A minibinder against a Thorarchaeota zinc-ribbon protein

An isoleucine on an open strand edge marks this site on the zinc-ribbon domain-containing protein of a Thorarchaeota archaeon: it offers a partner both backbone hydrogen bonds and a nonpolar side chain. Every structure and every change in binding described here is a computed estimate, not a measurement.

Target sequence: MLYLIAGTNRAVKLESDDVHRLESDTKKPVEEMDEEELVEAMERLGIRSISLTDEEKQLVLVVCPYCGHKNEQGITKCEKCGASV

Starting minibinder, 75 residues: GRERIKYRAYLPDGNVYTFERERIVRGDRVRVRYLQRRYDPNGEFIMLRFLESEEQFMRLIRLNNAQPFETIREQ

That isoleucine is target Ile5. The binder's fourth strand pairs with it and with Tyr3, extending the target's sheet. The binder's third strand meets the acidic region around target Asp34, and its helix lies against target Pro65 and Tyr66. All edits are to the binder, and the starting design is the first running best.

Trial 1. L48F replaces a fourth-strand leucine that forms backbone hydrogen bonds with target Tyr3 and Ile5 and rests against Leu4. Its predicted status is diminished affinity versus the running best. The variant cannot be placed reliably on the target, so no new contacts can be read. A rigid ring may fit poorly in the space the leucine occupies.

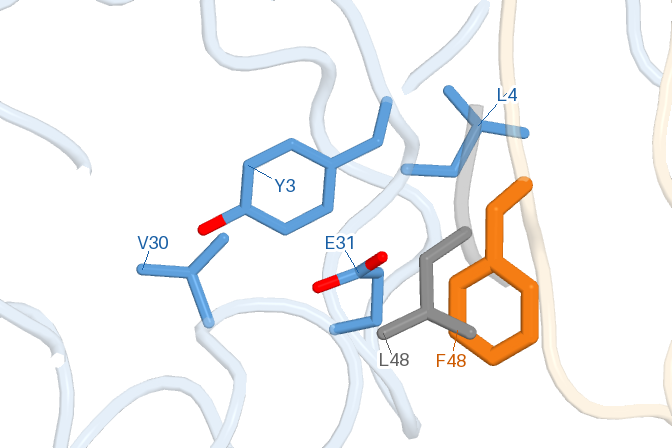
L48F near target Tyr3, Leu4, Val30 and Glu31, with the old side chain in gray, the new one in orange and target residues in blue. Only one of the repeated predictions is pictured each time, with dashes for its possible hydrogen bonds; the discussion ignores those that don't recur across predictions.

Trial 2. R49I changes the next residue along the strand, an arginine lying against target Ile5. The model suggests that it leaves affinity far lower than before. No dependable complex emerges. Isoleucine generally suits strands and nonpolar neighbors, so those properties alone seem insufficient here.

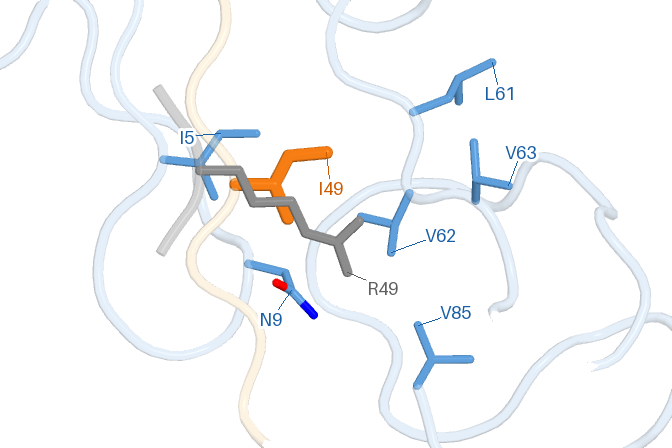
R49I beside target Ile5, Asn9, Val62 and Val63.

Trial 3. R49N puts a short amide in place of the same arginine over target Ile5. For this edit, predicted binding is much lower, and the starting design stands. The binding mode is again uncertain. Both asparagine and isoleucine are shorter than arginine, which suggests that reach or shape matters more than polarity alone.

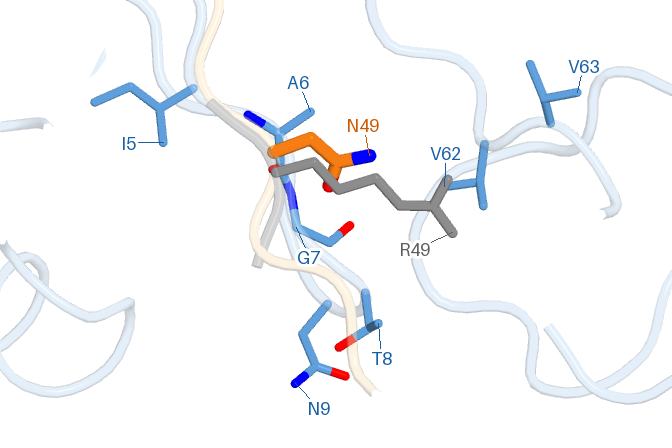
R49N among target Ile5, Gly7, Asn9 and Val63.

Trial 4. E52R reverses the charge of a binder loop residue that touches target Gly7. For modelled binding, the edit is highly beneficial, and it enters the running best. Arg52 still touches target Gly7 and adds hydrogen bonds to Ser84 and to the backbones of Gly7 and Val85. Elsewhere, binder Arg33 gains a salt bridge with target Asp34. The likely advantage is that arginine can donate hydrogen bonds to backbone oxygens, which glutamate cannot.

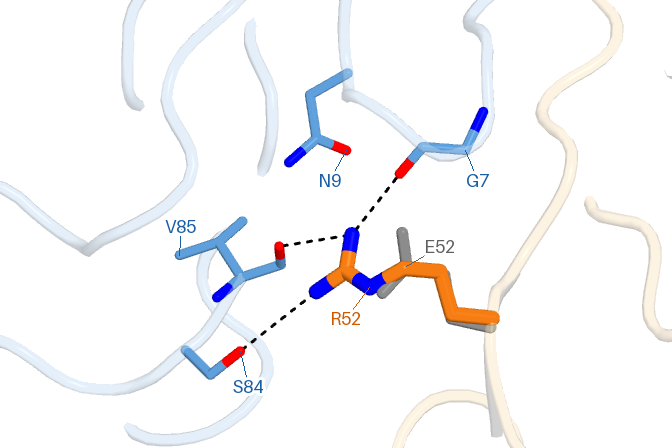
E52R with target Gly7, Asn9, Ser84 and Val85.

Trial 5. R49E/L60F/L63F alters the arginine over target Ile5 and two helix leucines, which touch target Pro65 and Gly68 respectively. The combination greatly weakens predicted binding and is dropped. It yields no trustworthy structure. The earlier results at position 49 make R49E a suspect, but its effect cannot be separated from that of the two rings.

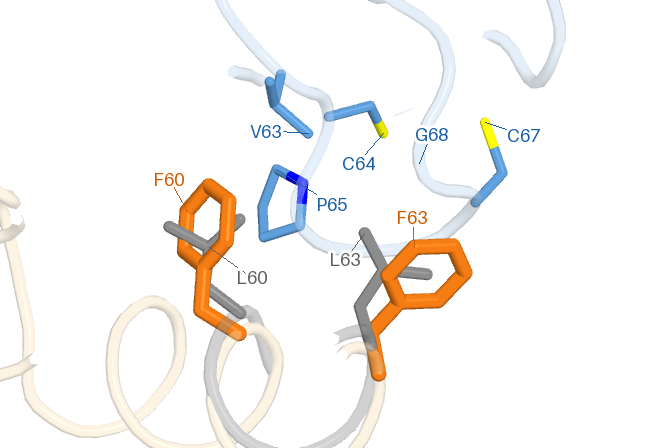
L60F and L63F near target Val63, Pro65, Cys67 and Gly68.

Trial 6. R31S/I46V/L63A shortens three binder residues: Arg31, in a salt bridge with target Asp34; Ile46, paired with target Tyr3; and Leu63, against target Gly68. The computed status is reduced affinity relative to the running best. Val46 preserves the backbone pairing, but Ser31 and Ala63 make no lasting contact, and binder Arg52 loosens its hold. The lost charge pairing and packing probably share the cost.

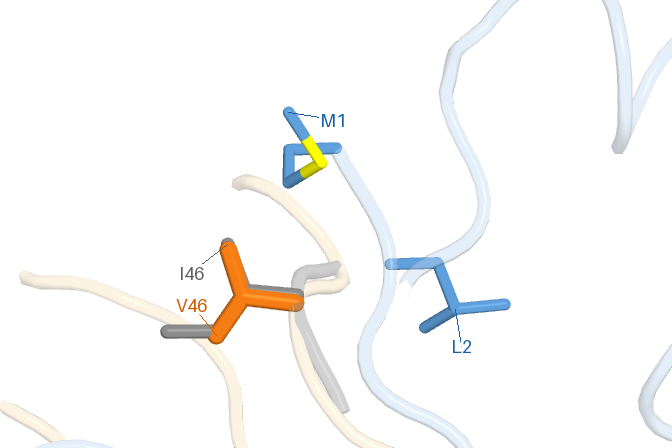
I46V next to target Met1 and Leu2.

Trial 7. E55I replaces the helix glutamate that hydrogen-bonds to target Tyr66. The model puts affinity lower than before, so Glu55 stays. Ile55 only grazes the tyrosine, the binder shifts, and its Arg33 loses the salt bridge to target Asp34. A carboxylate can accept a hydrogen bond from a tyrosine hydroxyl, and this bond plausibly helps to position the binder.

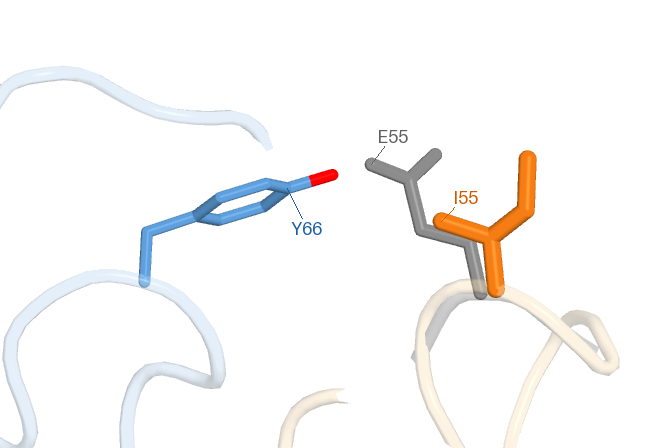
E55I beside target Tyr66.

Trial 8. F50L changes a fourth-strand phenylalanine that pairs with the backbone of target Ile5 and nestles against Ala6, Glu35 and Leu38. For F50L, expected binding is far lower, and the ring is retained. Leu50 keeps the backbone pairing and the contact with target Ala6 but no longer reaches Glu35 or Leu38. The larger side chain appears necessary to span the gap between the target's strand and helix.

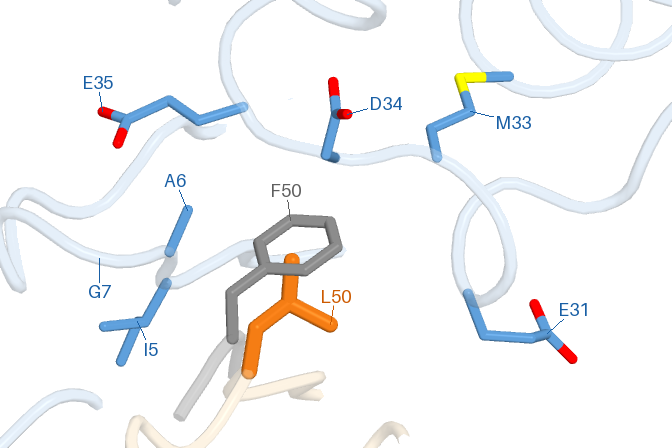
F50L among target Ile5, Ala6, Asp34 and Glu35.

Trial 9. L35K places a lysine on the third strand, where leucine only brushes target Glu31. For predicted binding, the edit is beneficial, and it is carried forward. Lys35 hydrogen-bonds to the backbone of target Met33, a role that binder Arg33 gives up. Binder Arg52 gains a salt bridge with target Glu35, while binder Arg31 loses its own with Asp34. A flexible, positively charged donor probably suits this acidic stretch better than a hydrocarbon does.

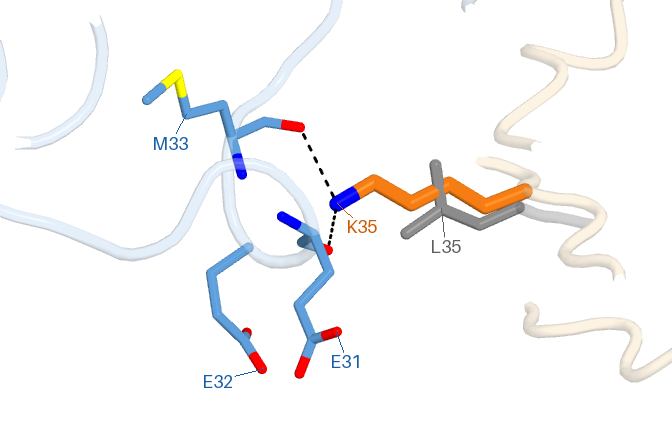
L35K facing target Glu31, Glu32 and Met33.

Trial 10. F45L/I46Y/L63W changes the loop residue against target Leu2 and Glu31, the strand residue paired with target Tyr3, and the helix residue on target Gly68. Together the edits improve computed binding and join the running best. Leu45 keeps the same partners, Tyr46 adds contact with target Leu59, and Trp63 covers target Cys67 as well as Gly68. Binder Met47 also reaches target Leu59 and Val60. Broader packing may explain the gain, though no single edit can be credited.

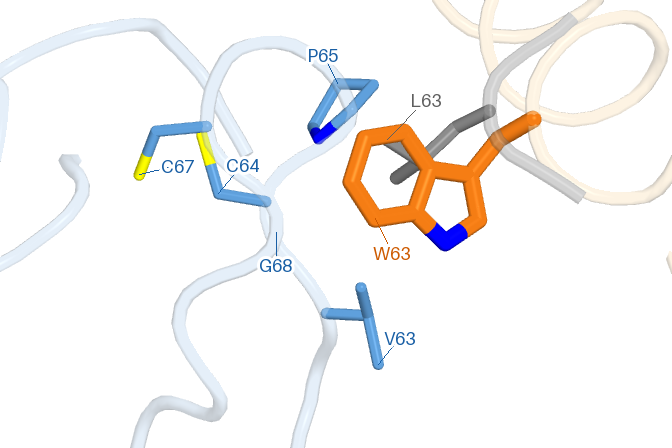
L63W near target Pro65, Cys67 and Gly68.

Trial 11. M47W/E55Y/Q56F introduces three aromatic residues. Beforehand, binder Met47 sits among target Tyr3, Ile5, Leu59 and Val60, Glu55 bonds to target Tyr66, and Gln56 skims target Pro65 and Val85. The predicted status is sharply diminished affinity versus the running best. With no credible arrangement of the complex, contacts cannot identify the cause. Crowding at position 47 and loss of the glutamate are both plausible.

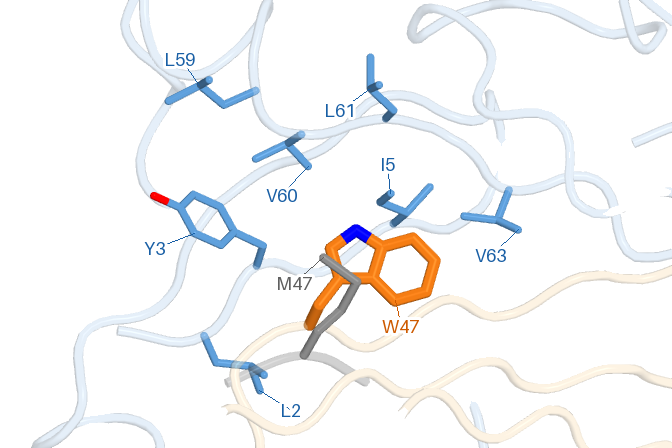
M47W among target Tyr3, Ile5, Leu59 and Val60.

Trial 12. F50M substitutes a flexible chain for the ring that now contacts target Ala6, Asp34, Glu35 and Leu38. The model suggests that this leaves affinity much lower, and Phe50 remains. Met50 keeps the backbone pairing and most of those neighbors, but loses target Leu38. Leucine lost that contact too, so the ring's bulk and flat shape may fill this pocket in a way that neither chain can.

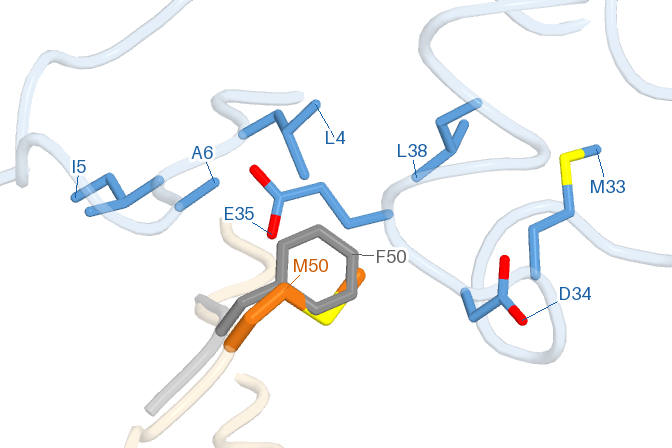
F50M with target Ala6, Asp34, Glu35 and Leu38.

Trial 13. R4A/R49H/Q56M replaces a first-strand arginine salt-bridged to target Glu32, the arginine over target Ile5, and the helix glutamine lightly touching target Pro65 and Val85. For modelled binding, the set is beneficial and becomes the running best. Ala4 has no stable contact, but His49 stays on target Ile5 and adds a hydrogen bond to Asn9, while Met56 settles against target Pro65 and Val85. Histidine may combine packing surface and polar reach as isoleucine and asparagine could not, although its contribution is not isolated.

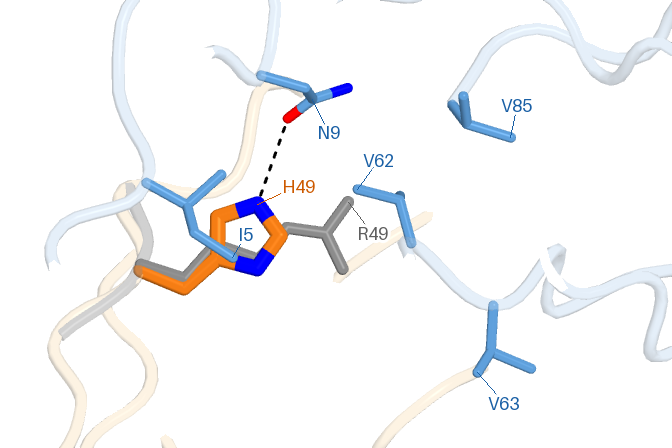
R49H beside target Ile5, Asn9 and Val85.

Trial 14. R37Q/L48E/R59F changes the third-strand arginine bonded to the backbone of target Glu31, the paired strand leucine against target Leu4, and the helix arginine lying on target Pro65 and Tyr66. These edits severely weaken predicted binding and are discarded. The binder adopts a different orientation, with Gln37 and Glu48 disengaged and Phe59 against target Leu4. A charge at the nonpolar position 48 could well disrupt the strand pairing, but the other edits may contribute.

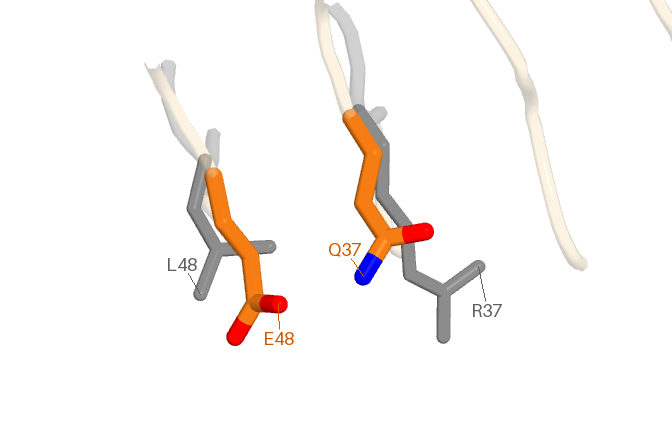
L48E and R37Q with the old binder laid onto the new pose, where no target residue is close enough to be drawn.

Trial 15. R37N/Y46H/R59A alters the same two arginines, one at target Glu31 and one at target Pro65 and Tyr66, along with the tyrosine paired with target Tyr3. The computed status is lower affinity than the running best. His46 keeps the pairing and leans on target Tyr3, but Asn37 scarcely reaches target Glu31 and Ala59 touches only target Pro65. Binder Met47 also loses target Leu59 and Val60. The shorter side chains probably weaken the contacts flanking the strand.

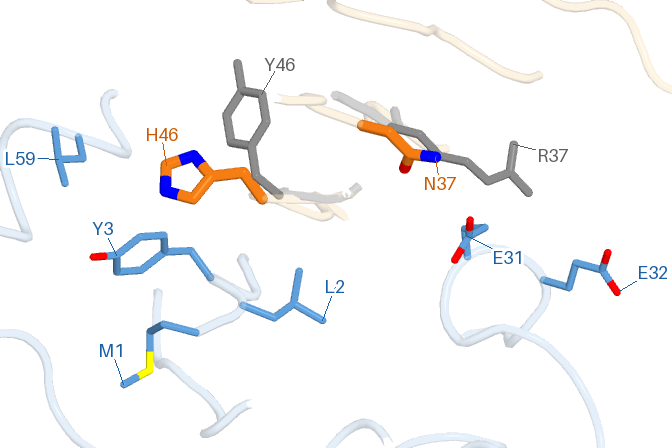
Y46H and R37N near target Tyr3, Glu31 and Leu59.

Trial 16. R37K/Y39S/F50Y changes the arginine bonded to target Glu31, a third-strand tyrosine in faint contact with that residue, and the phenylalanine against target Leu4, Ala6, Asp34 and Glu35. For this combination, predicted binding is far lower, and the running best is unchanged. No reliable placement is found. An added hydroxyl may be hard to accommodate at position 50, but the two accompanying edits leave the cause open.

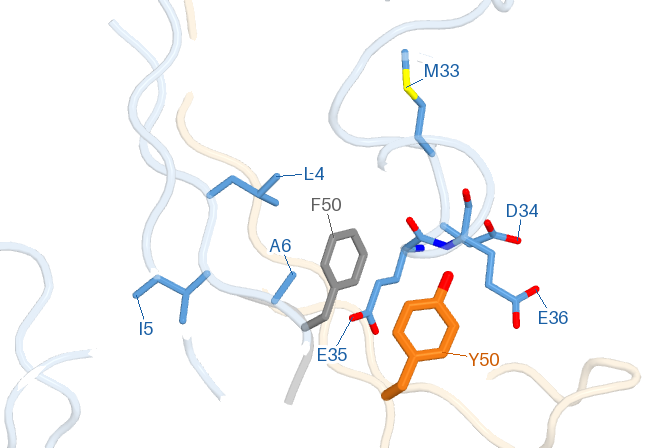
F50Y, with the variant laid onto the earlier design's pose, near target Leu4, Ala6, Asp34 and Glu35.

The best design overall comes from trial 13. It carries R4A/L35K/F45L/I46Y/R49H/E52R/Q56M/L63W and is predicted to bind far better than the starting design.

Final sequence: GREAIKYRAYLPDGNVYTFERERIVRGDRVRVRYKQRRYDPNGELYMLHFLRSEEMFMRLIRWNNAQPFETIREQ

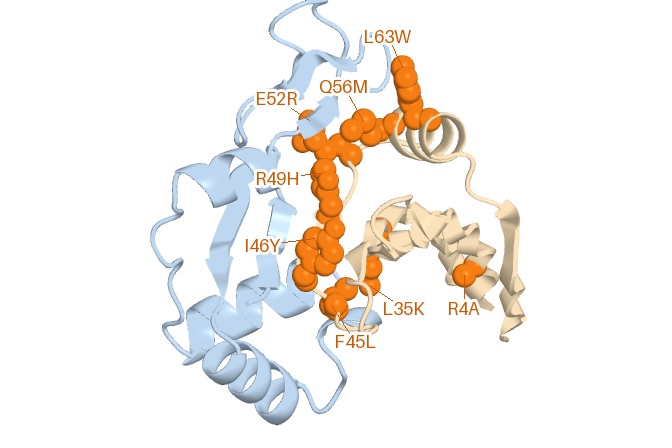
The whole final complex, with the target in pale blue, the binder in pale orange and side chains that differ from the start as orange spheres.

The predictions favor a binder whose positions 46 to 50 pair as a strand with target Tyr3 and Ile5. Along that strand they prefer methionine at 47 in a nonpolar cluster, leucine at 48 against target Leu4, and phenylalanine at 50 between the target's strand and helix. Position 49 suits arginine or histidine, both of which offer a packing surface together with polar groups.

Around the strand, they favor long, positively charged side chains: binder Arg33 for target Asp34, and binder Lys35, Arg37 and Arg52 for the target's backbone. On the binder's helix, Glu55 supplies a hydrogen bond to target Tyr66, while Met56, Arg59 and Trp63 gather around target Pro65, although support for these three comes only from combined edits.

The clearest things to avoid, according to the predictions, are phenylalanine at binder position 48, isoleucine or asparagine at 49, leucine or methionine at 50, and a nonpolar isoleucine in place of Glu55. With less certainty, they also disfavor acidic residues within the paired strand and a bulky ring at 47.